# Tuning a minibinder against a bacterial gamma-glutamylcyclotransferase

The starting design is an 88-residue minibinder that rests its first helix against a bacterial gamma-glutamylcyclotransferase. All structures and binding outcomes described here come from computation, and none has been measured.

Target sequence: MLYFAYGSNLWNQQMESRCPQYKKIGTGRIDGWRWIITSRGYASIVESEADYLLGTVFELSESDLLNLDRFEGVTRGSYYKEILQVNIEGKILDCMVYIDPVVEEGKPREEYINRINRGIVDAGLADDYVQRYLRPFVPAEALNKGFD

Starting binder sequence: VDLSHLSPKERNLFHRKRFLINERVAMKRMRQRLLFGPGAGLSAEDEAEVAAEEAEFERIAQFIEEKKGSKLTPEEEEALIRALEASQ

A model of the two together, with the target as the first chain:
């Protein structure tokens, strides 16, 4: 199963823990969607014609997928799954994504900020993408917790 | 339920309605446990409300299944969106 990660699963250490049999395929792009933090405090995506996503495509074993679905709360409806077309170096592949049914924007949970920032580095996300789409929600320095 | 013939917006609304129903049920159960202790079930009033919400959701799911493999008319699409957006 091909899986497109755009949130904290971009962080290698977390992904290794959740999906120990994963294989990293490469960096992917999805047009027509926009990255947000929902009011639940975690990342999701919404349709947006002029926008795009960058992320990492992983190949998951069946057991990895079951583990990830449990963490994402698919049975409870916390996230649902869609198949989206991902461009990987000019090739279009169908990949599964997790989507939060909540579409209202909010602030990231404090603990999530560091996980996203580590994932940005590990995935090598382009800086112009990070500045345009992620930084409006997630500050770069979690050690500045003393700011209001 | 097979949602493949719906638009991405309609699929999101379907999943959103499912999620919100689940959240309301979870909140009702948590309130009962806080008031009456662990093991307390839903009140009869709450059970009736949950059953009504589930029945409505099932009717929407059945409508979606009945339209599998065909295009919804604009009128049907508007009715579906209204039903999914209802706060019932």
């Amino acid at each position: 199963m091909l899986y497109f990660a755009y949130g904290s699963n971009l962080w290698n250490q977390q992904m290794e823990s959740r999906c120990p049999q994963y294989k990293k395929i490469g960096t992917g792009r999805i047009d027509g969607w926009r990255w947000i933090i929902t009011s639940r405090g975690y990342a999701s995506i919404v349709e947006s014609e002029a926008d795009y996503l960058l992320g990492t495509v992983f190949e998951l074993s069946e057991s990895d997928l079951l583990n990830l679905d449990r963490f994402e709360g698919v049975t409870r409806g916390s996230y649902y799954k869609e198949i989206l077309q991902v461009n990987i170096e000019g090739k279009i592949l169908d990949c599964m994504v997790y989507i939060d049914p909540v579409v209202e924007e909010g602030k990231p949970r404090e603990e999530y900020i560091n996980r996203i920032n580590r994932g940005i580095v590990d995935a090598g996300l382009a800086d112009d993408y990070v500045q345009r789409y992620l930084r409006p929600f997630v500050p770069a320095e979690a050690l500045n917790k003393g700011f209001d | 339920v097979d949602l493949s013939h719906l638009s991405p917006k309609e699929r999101n609304l379907f999943h959103r309605k499912r999620f919100l129903i689940n959240e309301r049920v979870a909140m009702k159960r948590m309130r009962q446990r806080l008031l009456f202790g662990p093991g307390a079930g839903l009140s009869a009033e709450d059970e009736a409300e949950v059953a009504a919400e589930e029945a409505e959701f099932e009717r929407i799911a059945q409508f979606i299944e009945e339209k599998k493999g065909s295009k919804l008319t604009p009128e049907e699409e508007e009715a579906l969106i209204r039903a999914l957006e209802a706060s019932q």

Successive turns of binder helix 1 meet different parts of the target. Near the beginning of the helix, the binder faces residues on the target's strands: P8 lies against target E47, and R11 lies along target E82 and forms a salt bridge with it. Binder N12 and H15 share target Y80, the former through a hydrogen bond and the latter through close packing. Further along, binder R16 makes a salt bridge with target E104, binder F19 nestles among the target's loop residues R40, S78, P101 and V102, and binder N22 hydrogen-bonds to the backbone of target R76.

Each design below makes a substitution in the current lead, meaning the best design so far, and is compared with it. Initially, the current lead is the starting design.

## 1. P8E

The substitution P8E is predicted to weaken binding. The original proline, early in helix 1, touches target E47, whereas the glutamate variant cannot be placed reliably on the target. A plausible reason is repulsion, since the change brings a negative charge close to an acidic side chain. Proline stays.

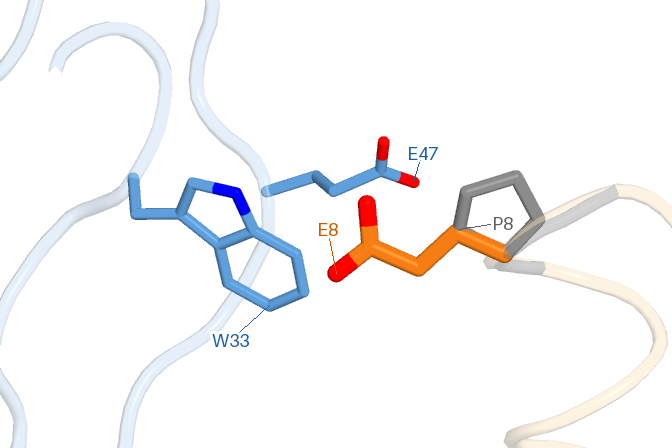
P8E overlaid on the earlier pose, with the old side chain in gray, the new one in orange and target W33 and E47 in blue. Each close-up shows one of several predicted models, with close polar atoms joined by dashes; only those that persist from model to model count as bonds in the text.

## 2. H15I

With H15I, the design scores far below the current lead. Histidine sets its flat ring against target Y80, and with isoleucine no dependable binding arrangement emerges. Isoleucine is nonpolar and branches close to the backbone, so it may match neither the shape nor the polarity of this site. The substitution is dropped.

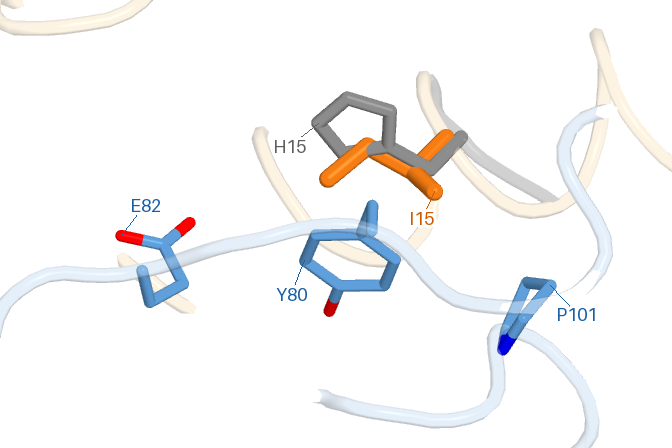
H15I overlaid on the earlier pose, with target Y80, E82 and P101.

## 3. H15K

Placing lysine at the same position, H15K, is predicted to destabilize the complex greatly. The histidine that meets target Y80 gives way to a flexible, charged chain, and the binder's placement becomes uncertain. Although the acidic target E82 is nearby, a positive charge apparently cannot make up for the loss. Histidine is retained.

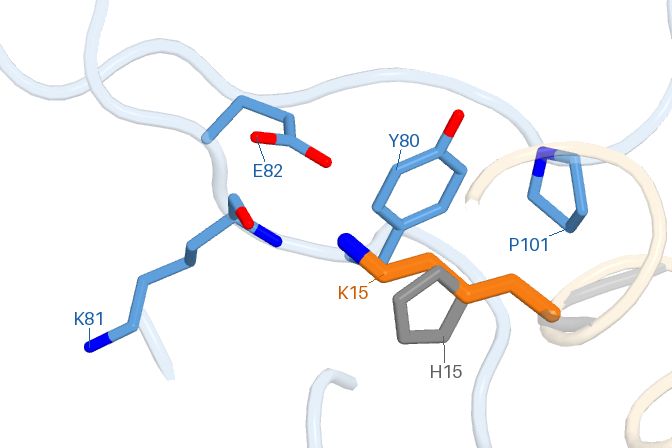
H15K superimposed on the earlier pose, beside target Y80, K81, E82 and P101.

## 4. R11T

After R11T, the modelled interaction gets much weaker. Arginine reaches from helix 1 to target E82, providing both surface contact and a salt bridge; the threonine variant has no well-defined bound position. Threonine is short, uncharged and less comfortable in a helix, and any of these properties could contribute. Arginine stays.

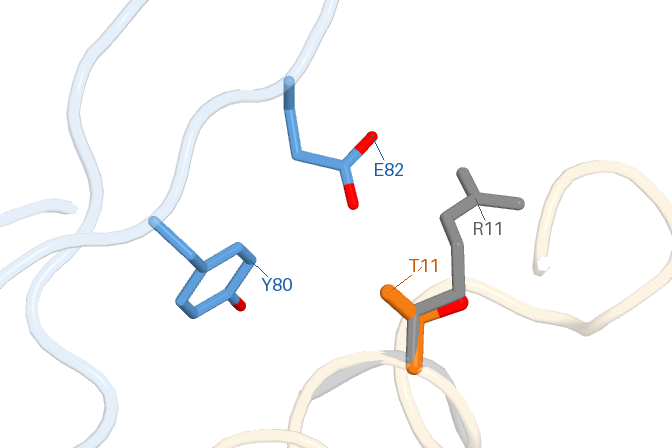
R11T overlaid on the earlier pose, with target Y80 and E82.

## 5. H15F

The substitution H15F is predicted to impair binding severely. Phenylalanine might seem a natural replacement for a histidine lying against target Y80, since both have flat aromatic rings, yet the variant yields no trustworthy complex. Aromatic character alone appears insufficient, and histidine's smaller size or its ring nitrogens may matter. The current lead is unchanged.

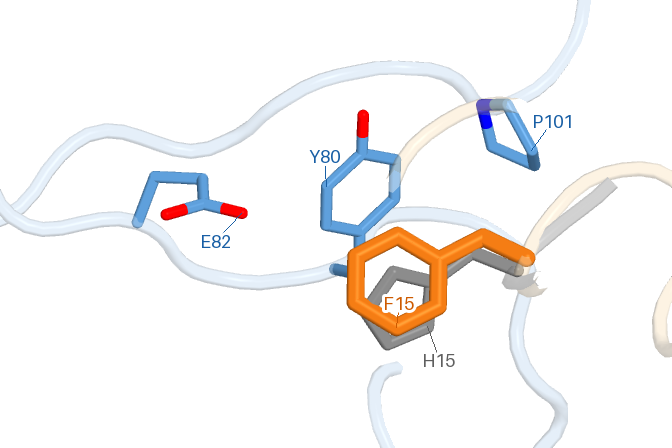
H15F superimposed on the earlier pose, near target Y80, E82 and P101.

## 6. H15N

The design carrying H15N scores far below the current lead. Asparagine is compact and can mimic some of histidine's hydrogen bonding, but it has no ring to offer target Y80, and the binder's position is left unresolved. Polarity alone seems no more adequate than aromaticity alone. The substitution is set aside.

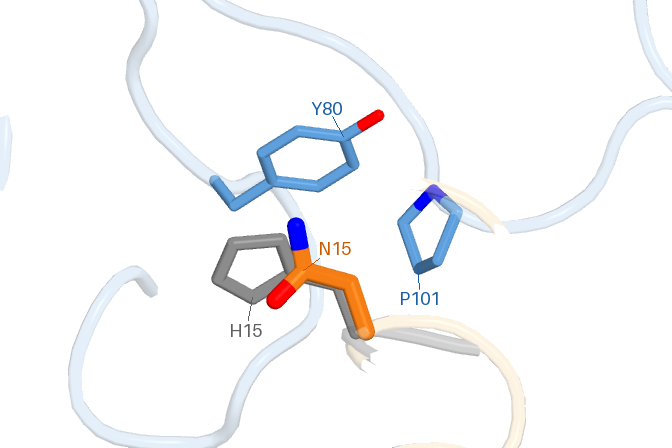
H15N overlaid on the earlier pose, with target Y80 and P101.

## 7. H15R

Introducing arginine through H15R is predicted to weaken binding sharply. In place of histidine's contact with target Y80, there is no reliable interface to inspect. Arginine has a planar, nitrogen-rich group that can stack on tyrosine, but carries it on a long chain, perhaps too long for this site. The starting design remains the current lead.

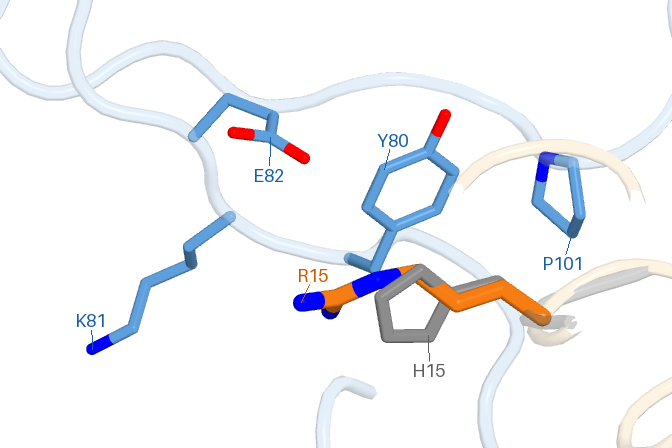
H15R superimposed on the earlier pose, beside target Y80, K81, E82 and P101.

## 8. R16E

The charge reversal R16E is predicted to destabilize the complex greatly. Arginine at this helix 1 position pairs with target E104, while the glutamate variant finds no convincing placement. Glutamate would face a like charge on E104 and lie near the nonpolar target residues P101 and V102, probably an unfavorable setting on both counts. It is not kept.

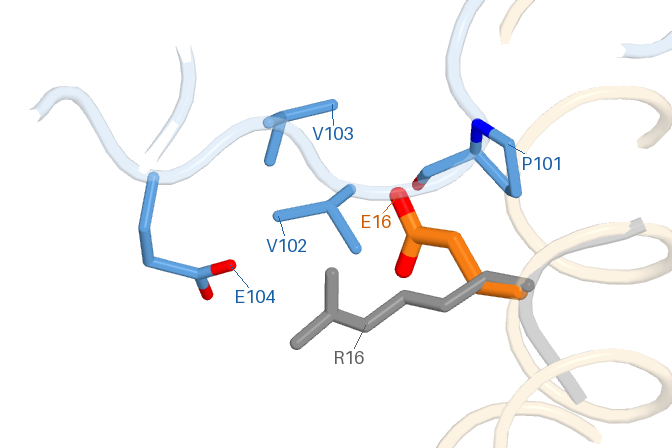
R16E overlaid on the earlier pose, with target P101, V102, V103 and E104.

## 9. N12F

With N12F, the design scores about level with the current lead. The original asparagine hydrogen-bonds to target Y80, whereas phenylalanine lies against target V74 and T75, and the binder adopts a different pose. New nonpolar contact may offset the lost hydrogen bond, although the rearrangement makes that hard to isolate. Similar outcomes can thus conceal different interfaces. Asparagine is retained.

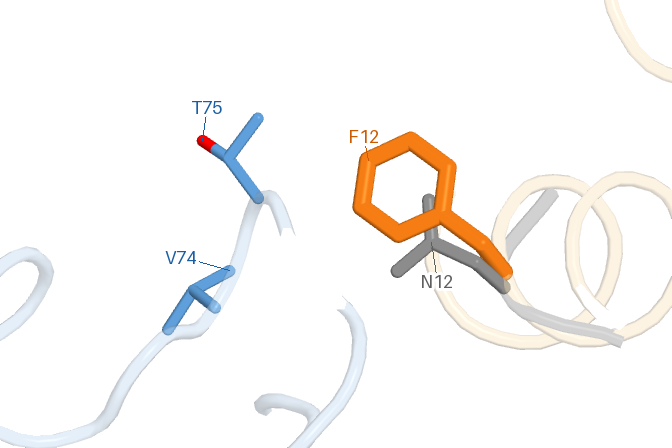
N12F with the old binder overlaid on the new pose, beside target V74 and T75.

## 10. R16L

The substitution R16L is predicted to strengthen binding greatly. The salt bridge to target E104 disappears, and leucine instead settles against P101 and V102 in a target loop. One helical turn away, binder F19 also gains contact with target G77.

Proline and valine present hydrocarbon surfaces, and covering them with leucine is probably worth more than a salt bridge that must compete with water. This also informs the reading of R16E: since the bridge is dispensable, glutamate's problem is more likely its own charge and polarity. The R16L design becomes the current lead.

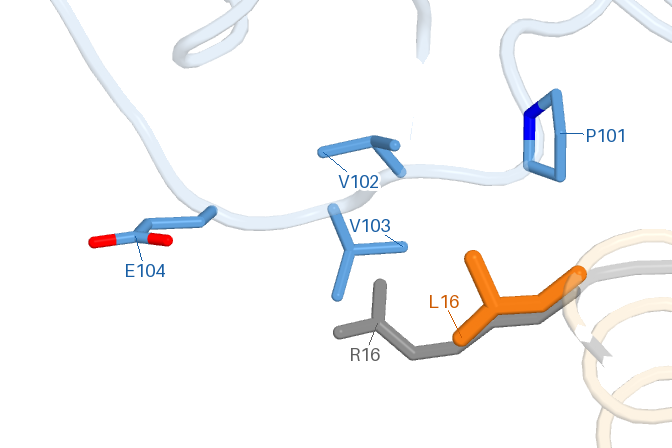
R16L with target P101, V102, V103 and E104.

## 11. H15Y

When H15Y is added to the current lead, the modelled interaction gets much weaker. Histidine still rests against target Y80 in the R16L design, but the tyrosine variant cannot be positioned with any certainty. Tyrosine combines a ring with a hydrogen-bonding group, so the result suggests that size and exact geometry matter as well. Histidine stays.

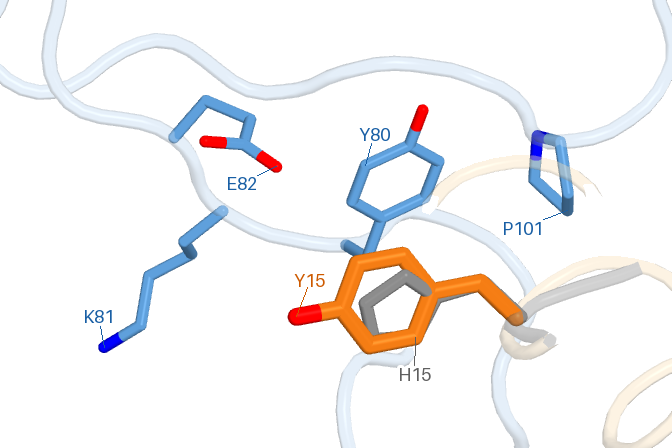
H15Y overlaid on the earlier pose, with target Y80, K81, E82 and P101.

## 12. A52E

The substitution A52E leaves predicted binding essentially unchanged. Position 52 belongs to binder helix 2, and neither alanine nor glutamate makes a lasting contact with the target. The added charge is presumably too far from the interface to matter, and it is not carried forward.

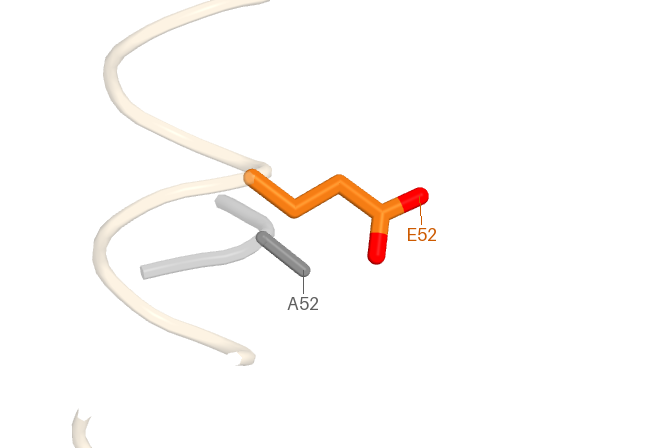
A52E, with no target residue near enough to draw.

## 13. E45A

The design with E45A scores about the same as the current lead. This helix 2 position has no consistent partner on the target before or after the change, which probably explains why removing its negative charge has so little effect. Glutamate is retained.

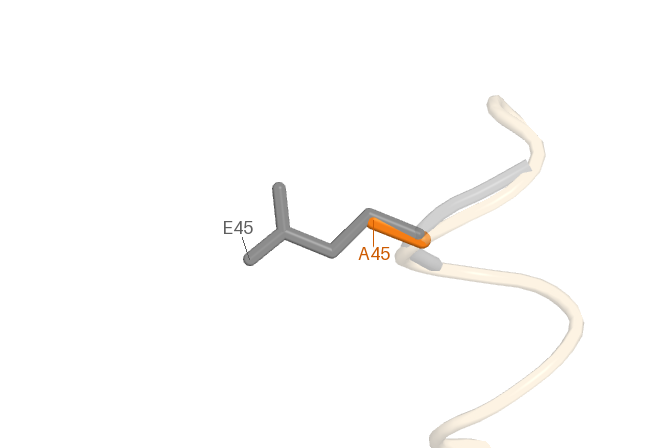
E45A, with no target residue close enough to appear.

## 14. P8F

The substitution P8F is predicted to improve binding. Where proline touches only target E47, phenylalanine keeps that contact and also reaches W33, E82 and I99 on the target's strands.

The larger ring probably benefits from the nonpolar surfaces of tryptophan and isoleucine, along with the hydrocarbon portions of the glutamates. Unlike the side chain introduced by P8E, it brings no negative charge into this acidic neighborhood. The design carrying P8F/R16L becomes the current lead.

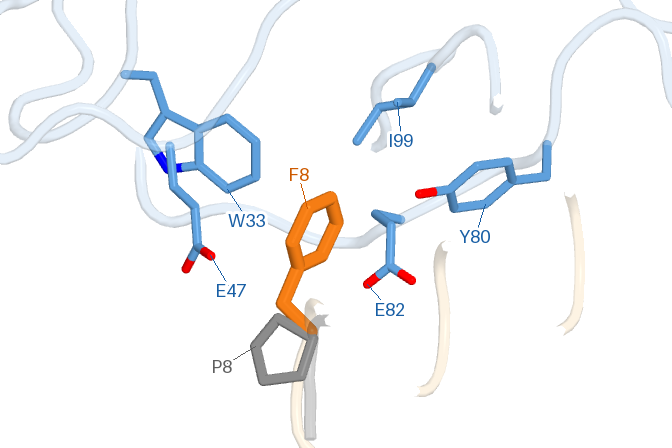
P8F with target W33, E47, Y80, E82 and I99.

## 15. E66A

After E66A, the modelled interaction is about as strong as before. Neither the glutamate nor its replacement, both in binder helix 2, engages the target persistently, so shortening the side chain appears to cost the interface nothing. The current lead stays as it is.

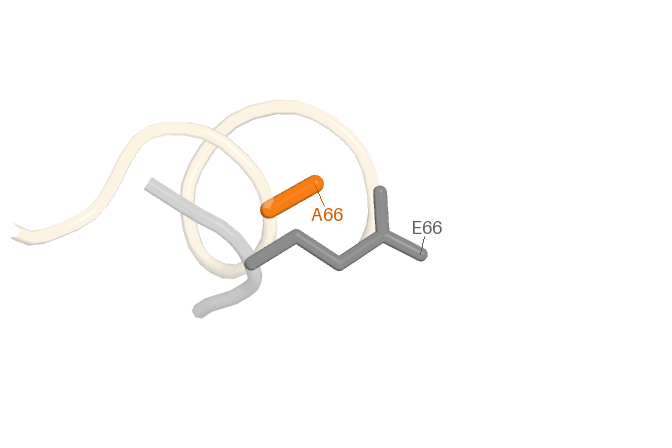
E66A, with no target residue within drawing range.

## 16. H15F

Made this time in the P8F/R16L background, H15F is predicted to impair binding severely. Replacing the histidine beside target Y80 again leaves the binder without a credible bound arrangement. The added nonpolar contacts at binder positions 8 and 16 evidently do not compensate, which suggests a local requirement at position 15. The substitution is discarded.

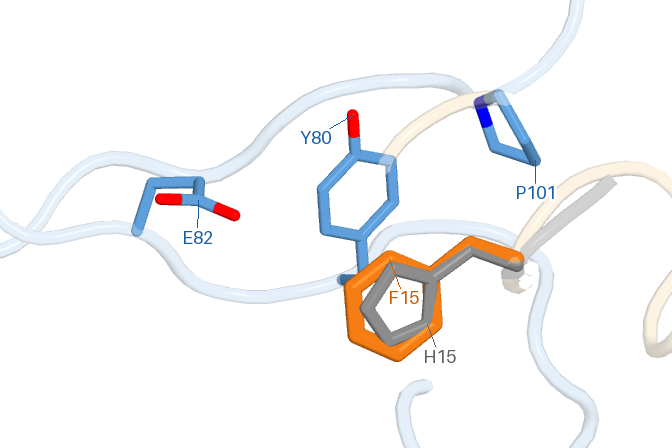
H15F overlaid on the earlier pose, with target Y80, E82 and P101.

## 17. N12K

The substitution N12K is predicted to destabilize the complex greatly. In the current lead, binder N12 fits against target Y80 and P101, hydrogen-bonding to Y80 and to the backbone of P101. Lysine merely grazes Y80. The losses also extend along the helix, as binder L16 loses contact with target V102 and binder F19 with target G77.

Asparagine's short amide can both donate and accept hydrogen bonds, and may hold the helix close to the target in a way lysine cannot. The earlier tolerance of N12F is compatible with this view, because that design binds in a different pose in the prediction. Asparagine stays.

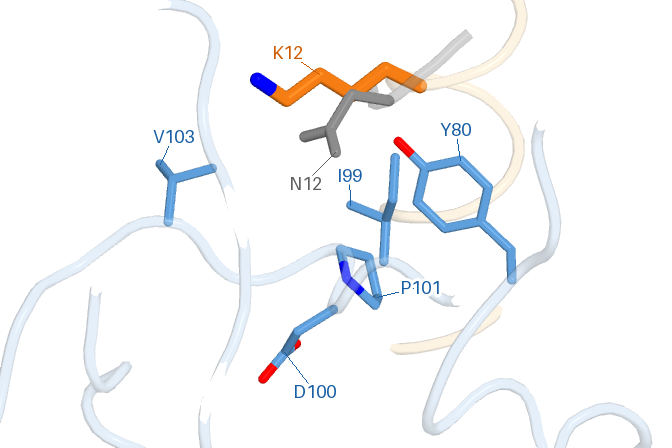
N12K with target Y80, I99, D100, P101 and V103.

## 18. E58A

With E58A, the design scores roughly level with the current lead. Position 58 lies in binder helix 2 and makes no sustained target contact as either glutamate or alanine, consistent with the other substitutions in this helix. The change is not adopted.

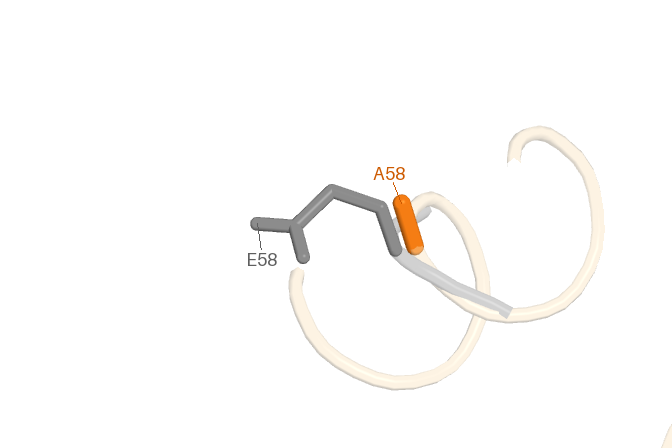
E58A, with no target residue near enough to show.

## The final design

The best design overall carries P8F/R16L. It scores far above the starting design, and its interface is predicted with confidence.

Final binder sequence: VDLSHLSFKERNLFHLKRFLINERVAMKRMRQRLLFGPGAGLSAEDEAEVAAEEAEFERIAQFIEEKKGSKLTPEEEEALIRALEASQ

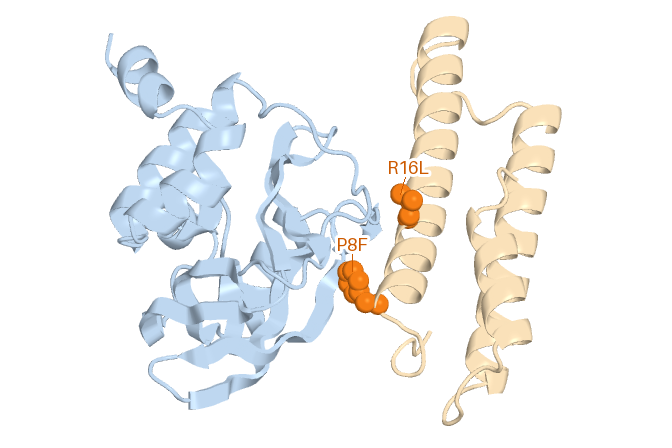
The whole final complex, with the target in pale blue, the binder in pale orange and the P8F/R16L side chains as orange spheres.

## What this target wants from a binder

The predictions favor an interface carried by one face of helix 1, with nonpolar side chains flanking a more exacting polar center. At binder position 8, they favor phenylalanine, which reaches target W33 and I99 as well as E47 and E82. At position 16, leucine against target P101 and V102 is strongly preferred to an arginine paired with E104.

Between these sites, the predictions favor keeping binder R11 for its salt bridge to target E82, N12 for its hydrogen bonds to target Y80 and the P101 backbone, and H15 for its fit against Y80. Binder F19, among the target's loops, and N22, bonded to the backbone of target R76, complete the modelled interface, although no substitution tests either one.

The changes to avoid, according to these predictions, are glutamate at binder position 8 or 16, threonine at 11, lysine at 12, and every replacement tried for H15, whether aliphatic, aromatic, polar or positively charged. Exchanging alanine and glutamate at positions 45, 52, 58 and 66 of helix 2 makes little computed difference. The predicted gains come from covering the target's nonpolar patches while leaving the contacts around Y80 and E82 intact.